Substitutions in a nanobody against an actinomycete transcriptional regulator

The target was a transcriptional regulator from Actinomycetes, possibly a single domain of it: MRLGHLERSIMETLWQHPDGMFAQQLADALPSKPAVTTVLTVLVRLSHKELVSRHREGRAHLYKATEDRDAFVAESMRVALDQAGDVEAAVMRFVGTVSPEVTAALRAALREHELDGDPR

The starting binder was a nanobody of 121 residues: QVQLQESGGGLEQPGGSLRLSCATSGVISNLFAMGWYRQAPGKQRELVATFFSGASNYYADFVEGRFTISRDNAKNTVYLQMNGLRPEDTAVYYCHARFLDAEVLSLDDYWGQGTQVTVSS

The predicted pose of the binder on its target:
């Protein structure tokens, strides 16, 4: 999933505040100090993308990210792989470009899934 | 305060066209967005299209370029032009509006009663 600059800034802010934020609080927290109506437009679009949910609090709404940052990143990786014409080739290229730290994390994650996937 | 009235639904054949209309009554000075949702039997209500004041329109992926939302400000009416209709488009279509509550800087939702669209299989 690709996010525009303001969309990304809003998502980063919401991920830092899992209990949610009002639109005015978001506008105040963002470096660019956008108008609240601009923030509301972006929040509606993020809601259409299912990245943000809103929850009524009295007469106003509290906005939250639907999932945390790691879940967003994992879904983005899955979507990218689903678009591959040759998944094996795509994965081989990806592994060849990542840092040793990421390689170690991938190896650990794959080993954990093999243990969870034990047929017994 | 604000009332939404849908019209234009009906029975159509696959590949056919319908134009839905949503007339608003009451004060529209704080209109933020208008659009259409749909609900098929046994399914959740889902977004079809949204018209934003001062921004680009939004369409759900399943629309695939077949529907166009537009607004006539002089008539306080929003339209959904539906072309290339398919049986899976069969649903009750609801007009939806969001108004800015300037006192608390939040968006309030208003819904129409719905209009049935049926596309024969």
């Amino acid at each position: 999933m690709r996010l525009g600059h303001l969309e990304r800034s809003i998502m980063e802010t919401l991920w830092q505040h899992p209990d949610g934020m009002f639109a005015q609080q978001l506008a105040d927290a963002l470096p660019s100090k956008p108008a609240v109506t601009t923030v509301l437009t972006v929040l509606v679009r993020l809601s259409h993308k299912e990245l943000v949910s809103r929850h009524r609090e009295g007469r106003a709404h509290l906005y939250k990210a639907t999932e945390d940052r790691d879940a967003f990143v994992a879904e983005s990786m899955r979507v990218a792989l689903d678009q591959a014409g040759d998944v094996e080739a795509a994965v081989m290229r990806f592994v060849g470009t990542v840092s040793p730290e990421v390689t170690a994390a991938l190896r650990a994650a794959l080993r954990e899934h093999e243990l969870d996937g034990d047929p017994r | 305060q604000v009332q939404l009235q849908e019209s234009g639904g009906g029975l159509e054949q696959p590949g056919g066209s319908l134009r839905l209309s949503c007339a608003t009554s009451g004060v529209i000075s704080n209109l933020f967005a208008m659009g259409w949702y749909r609900q098929a039997p046994g399914k959740q209500r889902e977004l079809v299209a949204t018209f934003f004041s001062g921004a680009s329109n939004y369409y759900a992926d399943f629309v695939e370029g077949r529907f166009t939302i537009s607004r006539d400000n002089a008539k306080n009416t929003v339209y959904l032009q539906m072309n290339g209709l398919r049986p899976e488009d069969t649903a009750v279509y609801y007009c939806h509006a969001r108004f800015l509550d300037a006192e608390v800087l939040s968006l309030d939702d208003y819904w129409g009663q719905g209009t049935q669209v049926t596309v024969s299989s």

The site included a helical face of the target, formed by Val36, Thr37, Leu40, Thr41, Val44, Arg45, His48 and Lys49, with Gln24 nearby. Beside it, strands and a loop presented a basic patch of Arg54, Arg56 and Arg59, along with Ala60, His61 and Tyr63. The nanobody met the helical face with CDR1, CDR2 and framework Leu47, while CDR3 reached both regions.

Numbering runs sequentially along each chain and follows no antibody scheme, and residues belong to the binder unless marked as the target's. All structures and binding outcomes here were computed, and none was measured.

The first candidate carried Ser56 to Pro and Ser106 to Asp, and was predicted to bind far better than the starting design. In CDR3, Ser106 had rested on target Ala60 and hydrogen-bonded to the backbone and side chain of target His61. Aspartate kept these contacts, packed against target His61 and Tyr63, and added a hydrogen bond to that tyrosine. A carboxylate plausibly suited this basic, donor-rich patch. In CDR2, Pro56 only grazed target Arg45, where serine had made a backbone hydrogen bond, and Leu107 lost its backbone bond to target Arg54. Neither substitution was tested alone, and both were carried forward.

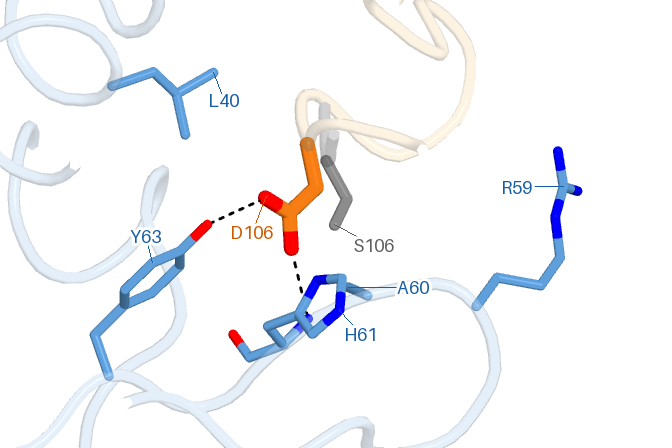
Ser106 to Asp, with the old side chain in gray, the new one in orange, and target residues including Ala60, His61 and Tyr63 in blue. Only one of the repeated predictions is pictured each time, with dashes for its possible hydrogen bonds; the text counts only contacts that most of the models share.

The binder bearing Tyr58 to Gln and Asp106 to Lys fell far below the best design so far in predicted binding. It could not be placed reliably on the target, so its contacts were unknown. Glutamine removed a CDR2 ring that had lain against target His48, and lysine reversed the charge facing the basic patch. Either could have been responsible, and both were dropped.

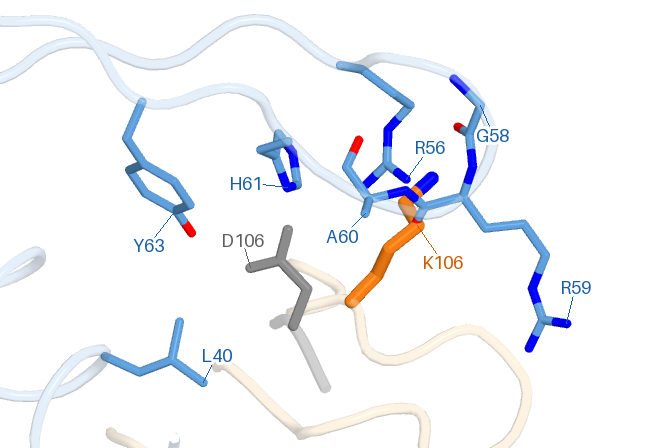
Asp106 to Lys, laid onto the earlier design's pose, near target Arg56, Arg59, His61 and Tyr63.

The Ser53 to Val variant was a stronger predicted binder than the best design so far, and replaced it. Neither side chain at this CDR2 position made lasting contact with the target, so the contacts did not explain the gain.

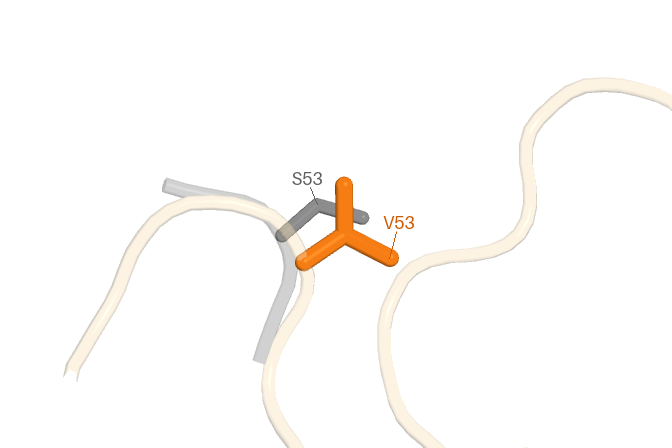
Ser53 to Val, with no target residue close enough to be drawn.

Next came Phe52 to Ile with Asp109 to Asn. The pair badly hurt modelled binding and was discarded. The CDR2 phenylalanine had spanned target Thr41, Val44 and Arg45, whereas the smaller isoleucine reached only the valine. In CDR3, neutral Asn109 made a hydrogen bond to target Arg54 in place of a salt bridge. Thr50 also lost its hydrogen bond to target His48, and Asp108 its salt bridge to target Arg56. Reduced packing and lost charge pairing may both have contributed.

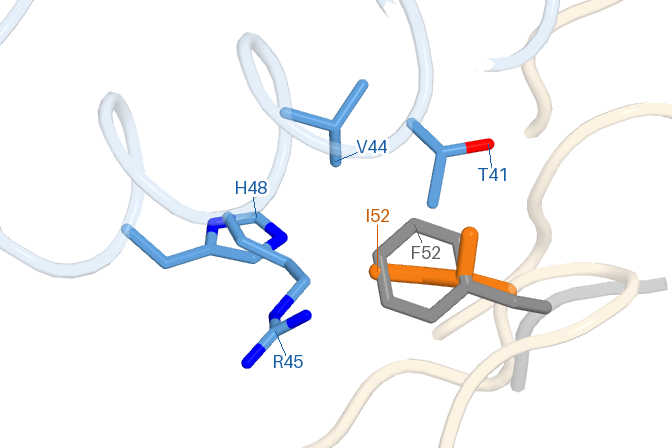
Phe52 to Ile beside target Thr41, Val44, Arg45 and His48.

Asp101 to Trp, compared with the best design so far, produced much looser predicted binding and was not kept. The CDR3 aspartate had formed a salt bridge with target Arg59, and tryptophan lay against that arginine instead. With no other contact changing, this suggested that aromatic packing could not replace the charge pair.

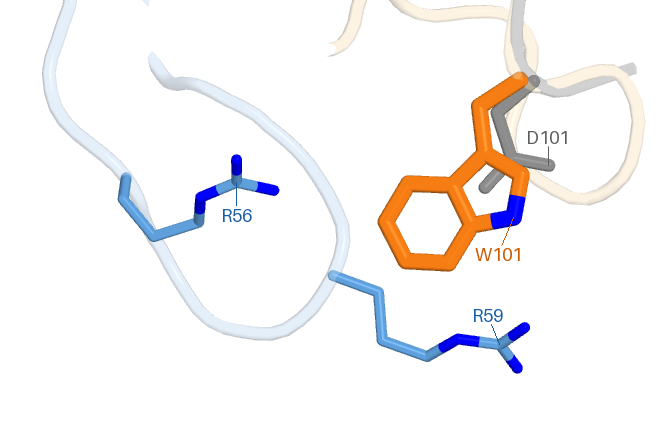
Asp101 to Trp near target Arg56 and Arg59.

Another candidate carried Leu100 to Asp, and was computed to bind far worse than the best design so far. This CDR3 leucine had only brushed target Thr37 and Leu40, yet with aspartate no dependable pose emerged. A charge was probably costly beside that largely nonpolar surface, or it disturbed the loop. Leucine stayed.

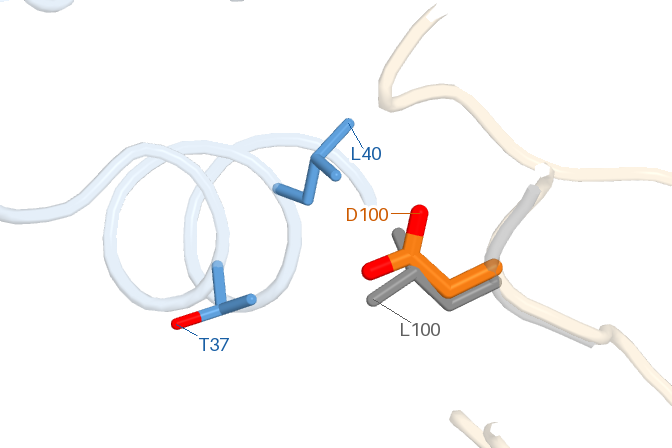
Leu100 to Asp near target Thr37 and Leu40.

The binder bearing Glu103 to Thr and Leu107 to Ile, both in CDR3, was predicted to underperform the best design so far by a wide margin. Threonine reduced a salt bridge with target Arg59 to a hydrogen bond. Leu107 had sat against target Leu40, while isoleucine merely skimmed target Leu40, Val44, Arg54, His61 and Tyr63. Branching closer to the backbone may have spoiled the fit, although the pairing left that uncertain. Neither was retained.

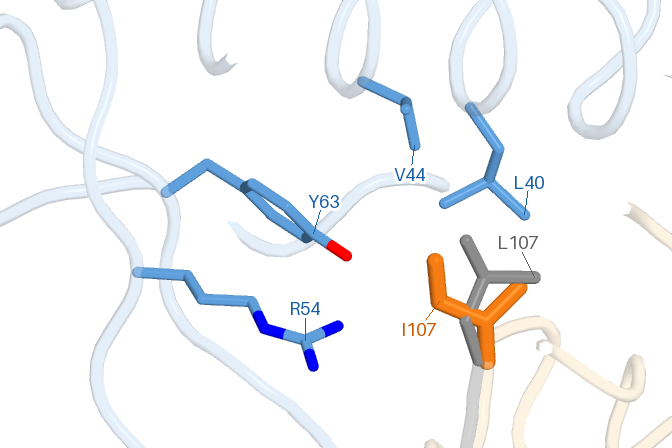
Leu107 to Ile among target Leu40, Val44, Arg54 and Tyr63.

The variant with Phe32 to His and Arg98 to Met was a stronger modelled binder than the best design so far. In CDR1, histidine kept the packing against target Thr37 and Thr41, gave up target Leu40, and added a hydrogen bond to target Thr41. In CDR3, methionine preserved contact with target Val44 while removing a positive charge close to target Arg54. Tyr58 also gained packing against target Arg45, as Thr50 lost some against target His48. The new hydrogen bond, relief of repulsion, or both could explain the gain. Both substitutions were carried forward.

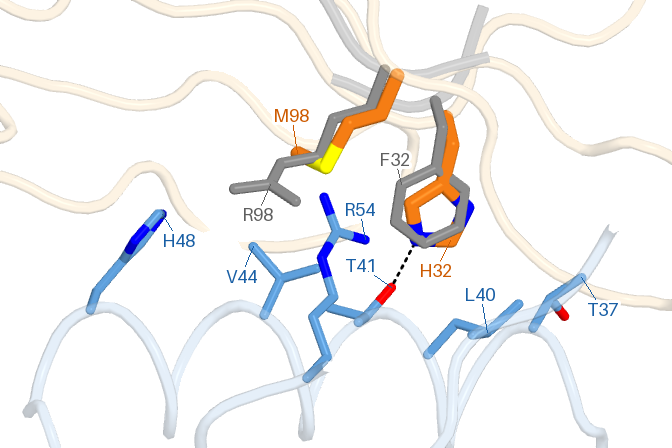
Phe32 to His and Arg98 to Met with target Thr37, Thr41, Val44 and Arg54.

Leu105 to Lys followed. It left predicted binding about the same and was not adopted. Both CDR3 side chains leaned on target Val36, presumably because the hydrocarbon stem of lysine could stand in for leucine.

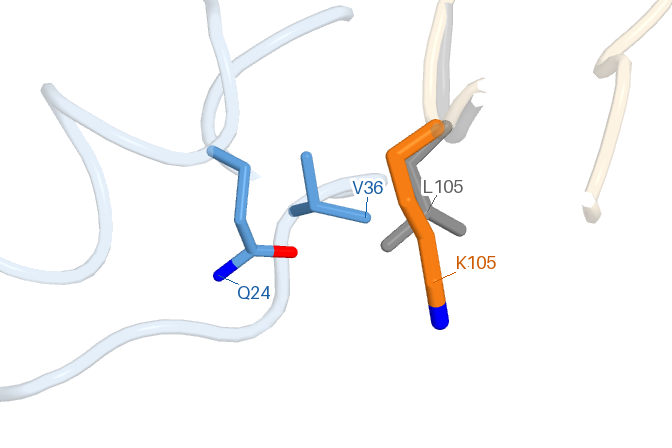
Leu105 to Lys beside target Gln24 and Val36.

Asn57 to Leu with Leu100 to Thr produced looser computed binding than the best design so far, and the pair was set aside. The light contacts of CDR2 Asn57 with target Arg45, and of Leu100 with target Thr37 and Leu40, disappeared. Tyr58 also came away from target Arg45 and Lys49, and Thr50 lost its hydrogen bond to target His48. The result fitted a hydrophobic preference at position 100, but disruption of CDR2 was also plausible.

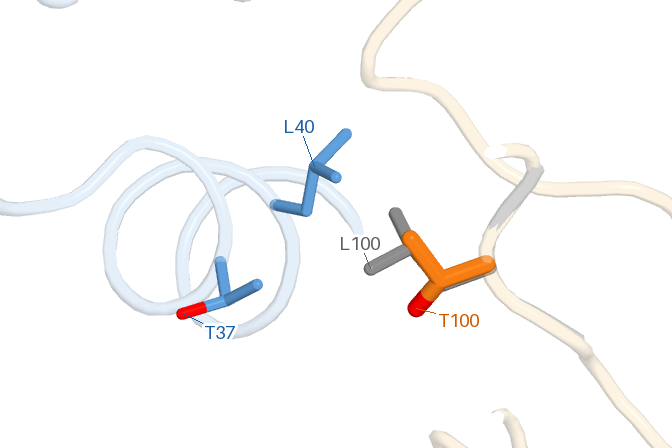
Leu100 to Thr near target Thr37 and Leu40.

A candidate carrying Tyr58 to Asn and Asp101 to Tyr was predicted to bind less well than the best design so far. Tyr58 had covered target Arg45, His48 and Lys49, whereas asparagine offered only a hydrogen bond to the histidine, and Thr50 lost its own bond there. Tyr101 packed against and hydrogen-bonded to target Arg59 but could not form the salt bridge. This echoed the tryptophan result without isolating either substitution, and both were dropped.

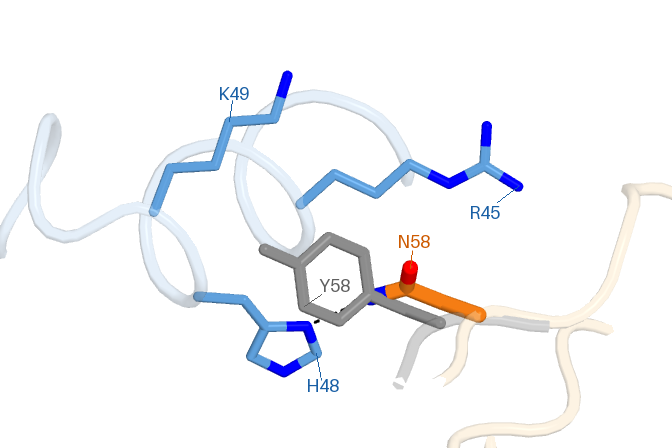
Tyr58 to Asn beside target Arg45, His48 and Lys49.

The binder bearing Glu103 to Asp and Leu105 to Glu performed like the best design so far in the predictions, and did not replace it. The shorter Asp103 lost the salt bridge and scarcely reached target Arg59. Glu105 still rested on target Val36, and His32 picked up target Leu40. Position 105 thus appeared to tolerate either charge.

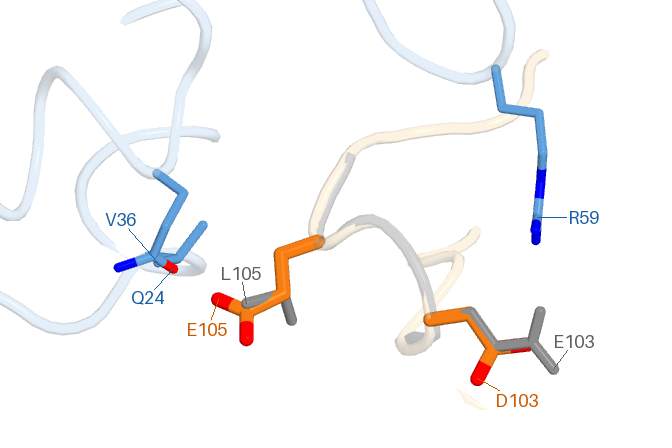
Leu105 to Glu and Glu103 to Asp with target Gln24, Val36 and Arg59.

The variant with Leu100 to Phe and Asp106 to Gly was little different from the best design so far in expected binding. Glycine surrendered the contacts with target Ala60, His61 and Tyr63, and Asp108 lost its salt bridge to target Arg56. Phenylalanine, however, settled against target Val36, Thr37 and Leu40, while His32 and Leu105 gained packing too. The added packing may have offset the lost polar contacts, or Asp106 may have mattered less than its contacts implied. Neither substitution was kept.

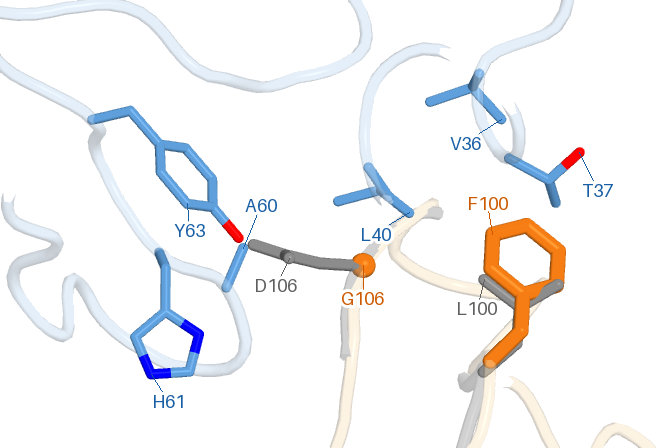
Asp106 to Gly and Leu100 to Phe with target Val36, Thr37, Leu40, Ala60, His61 and Tyr63.

Then came Val104 to Thr in CDR3. It made no appreciable difference to modelled binding, and valine stayed. The similarly shaped threonine lay against target Arg59 just as valine had.

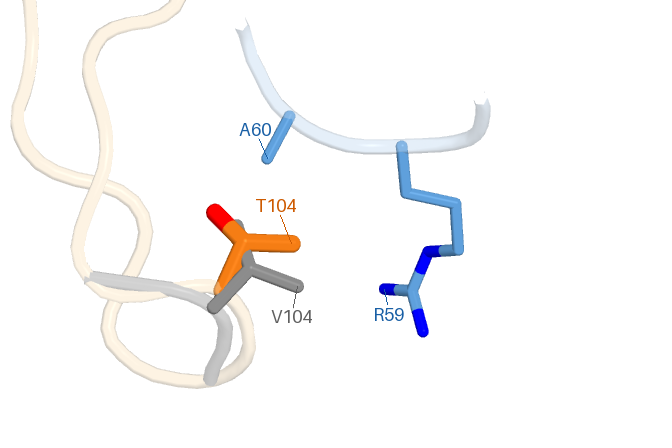
Val104 to Thr beside target Arg59 and Ala60.

Glu103 to Ala produced predicted binding equivalent to that of the best design so far, and was not adopted. Alanine hardly touched target Arg59, so this salt bridge appeared dispensable, unlike the one from Asp101. By inference, Leu107 to Ile was the likelier cause of the earlier loss it shared with Glu103 to Thr.

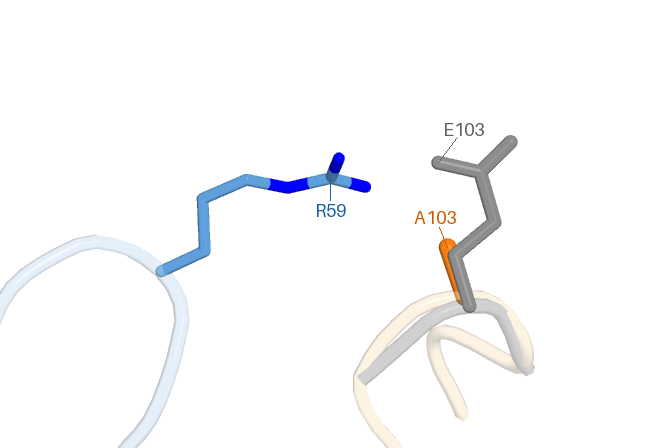
Glu103 to Ala beside target Arg59.

A candidate carrying Val104 to Ile roughly matched the best design so far in computed binding. The larger side chain kept contact with target Arg59 and extended to target Ala60, with no evident benefit. Valine was again retained.

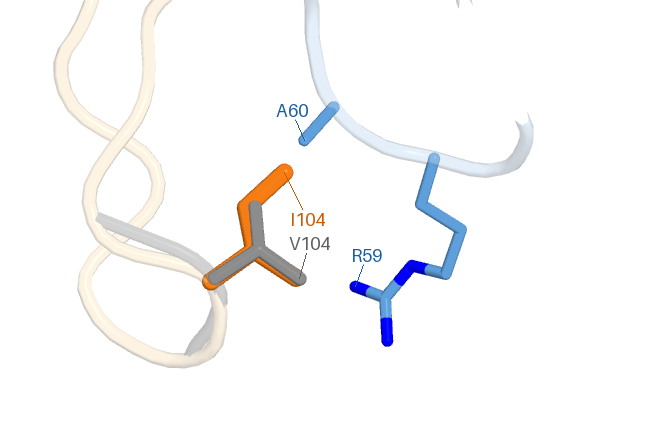
Val104 to Ile beside target Arg59 and Ala60.

The binder bearing Pro56 to Leu and Leu105 to Met was predicted to perform like the best design so far, which stood. By this stage Pro56 made a backbone hydrogen bond to target Arg45, and leucine preserved it, as a main-chain contact would allow. Methionine took over the packing against target Val36. Proline therefore seemed inessential.

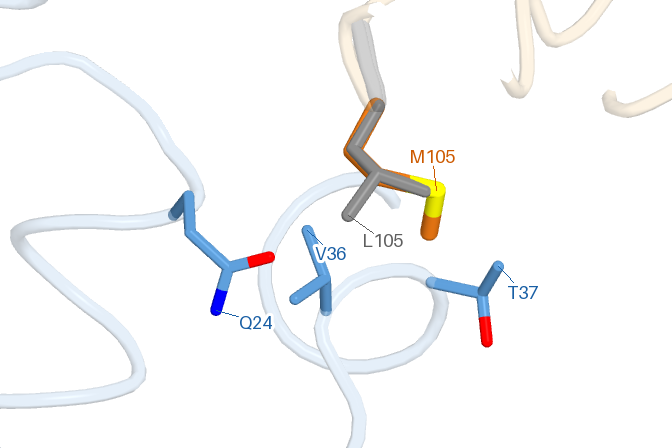
Leu105 to Met near target Gln24, Val36 and Thr37.

The variant with His32 to Asn and Leu107 to Tyr was a far weaker predicted binder than the best design so far, and was discarded. Asparagine kept the hydrogen bond to target Thr41 but lost the ring's packing against target Thr37 and Thr41. Tyr107 contacted target Leu40 and Val44 and hydrogen-bonded to target Thr41. Meanwhile Tyr58 left target Arg45 and Lys49, and Asp108 lost its salt bridge to target Arg56. The bulky tyrosine may have shifted the interface, though the missing ring at position 32 could also have been responsible.

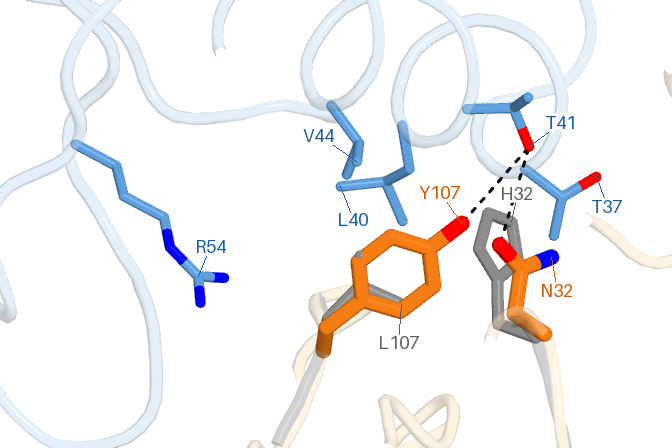
Leu107 to Tyr and His32 to Asn with target Thr37, Leu40, Thr41, Val44 and Arg54.

The best design overall combined Phe32 to His, Ser53 to Val, Ser56 to Pro, Arg98 to Met and Ser106 to Asp. It was predicted to bind far better than the start, with a confidently modelled interface.

Its sequence was: QVQLQESGGGLEQPGGSLRLSCATSGVISNLHAMGWYRQAPGKQRELVATFFVGAPNYYADFVEGRFTISRDNAKNTVYLQMNGLRPEDTAVYYCHAMFLDAEVLDLDDYWGQGTQVTVSS

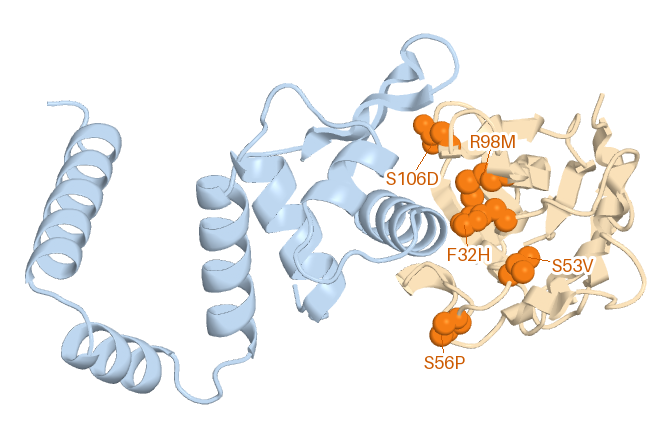
The whole final complex, with the target in pale blue, the binder in pale orange, and side chains that differ from the start as orange spheres.

On the target's helical face, the predictions favored rings at binder positions 32, 52 and 58, uncharged methionine at 98, and leucine at 107, although all of that evidence came from paired substitutions. Position 100 did best with a sizeable hydrophobic side chain. At the basic patch they favored acids, most clearly Asp101 against target Arg59, and less certainly Asp109 against target Arg54 and Asp106 against target His61 and Tyr63. Valine was preferred to serine at 53 for no visible reason, while positions 56, 103, 104 and 105 had room for variation.

The predictions argued most directly against aspartate at 100 and against trading the acid at 101 for an aromatic residue. More tentatively, they disfavored positive charge at 98 or 106, smaller side chains in place of the rings, and isoleucine or tyrosine at 107.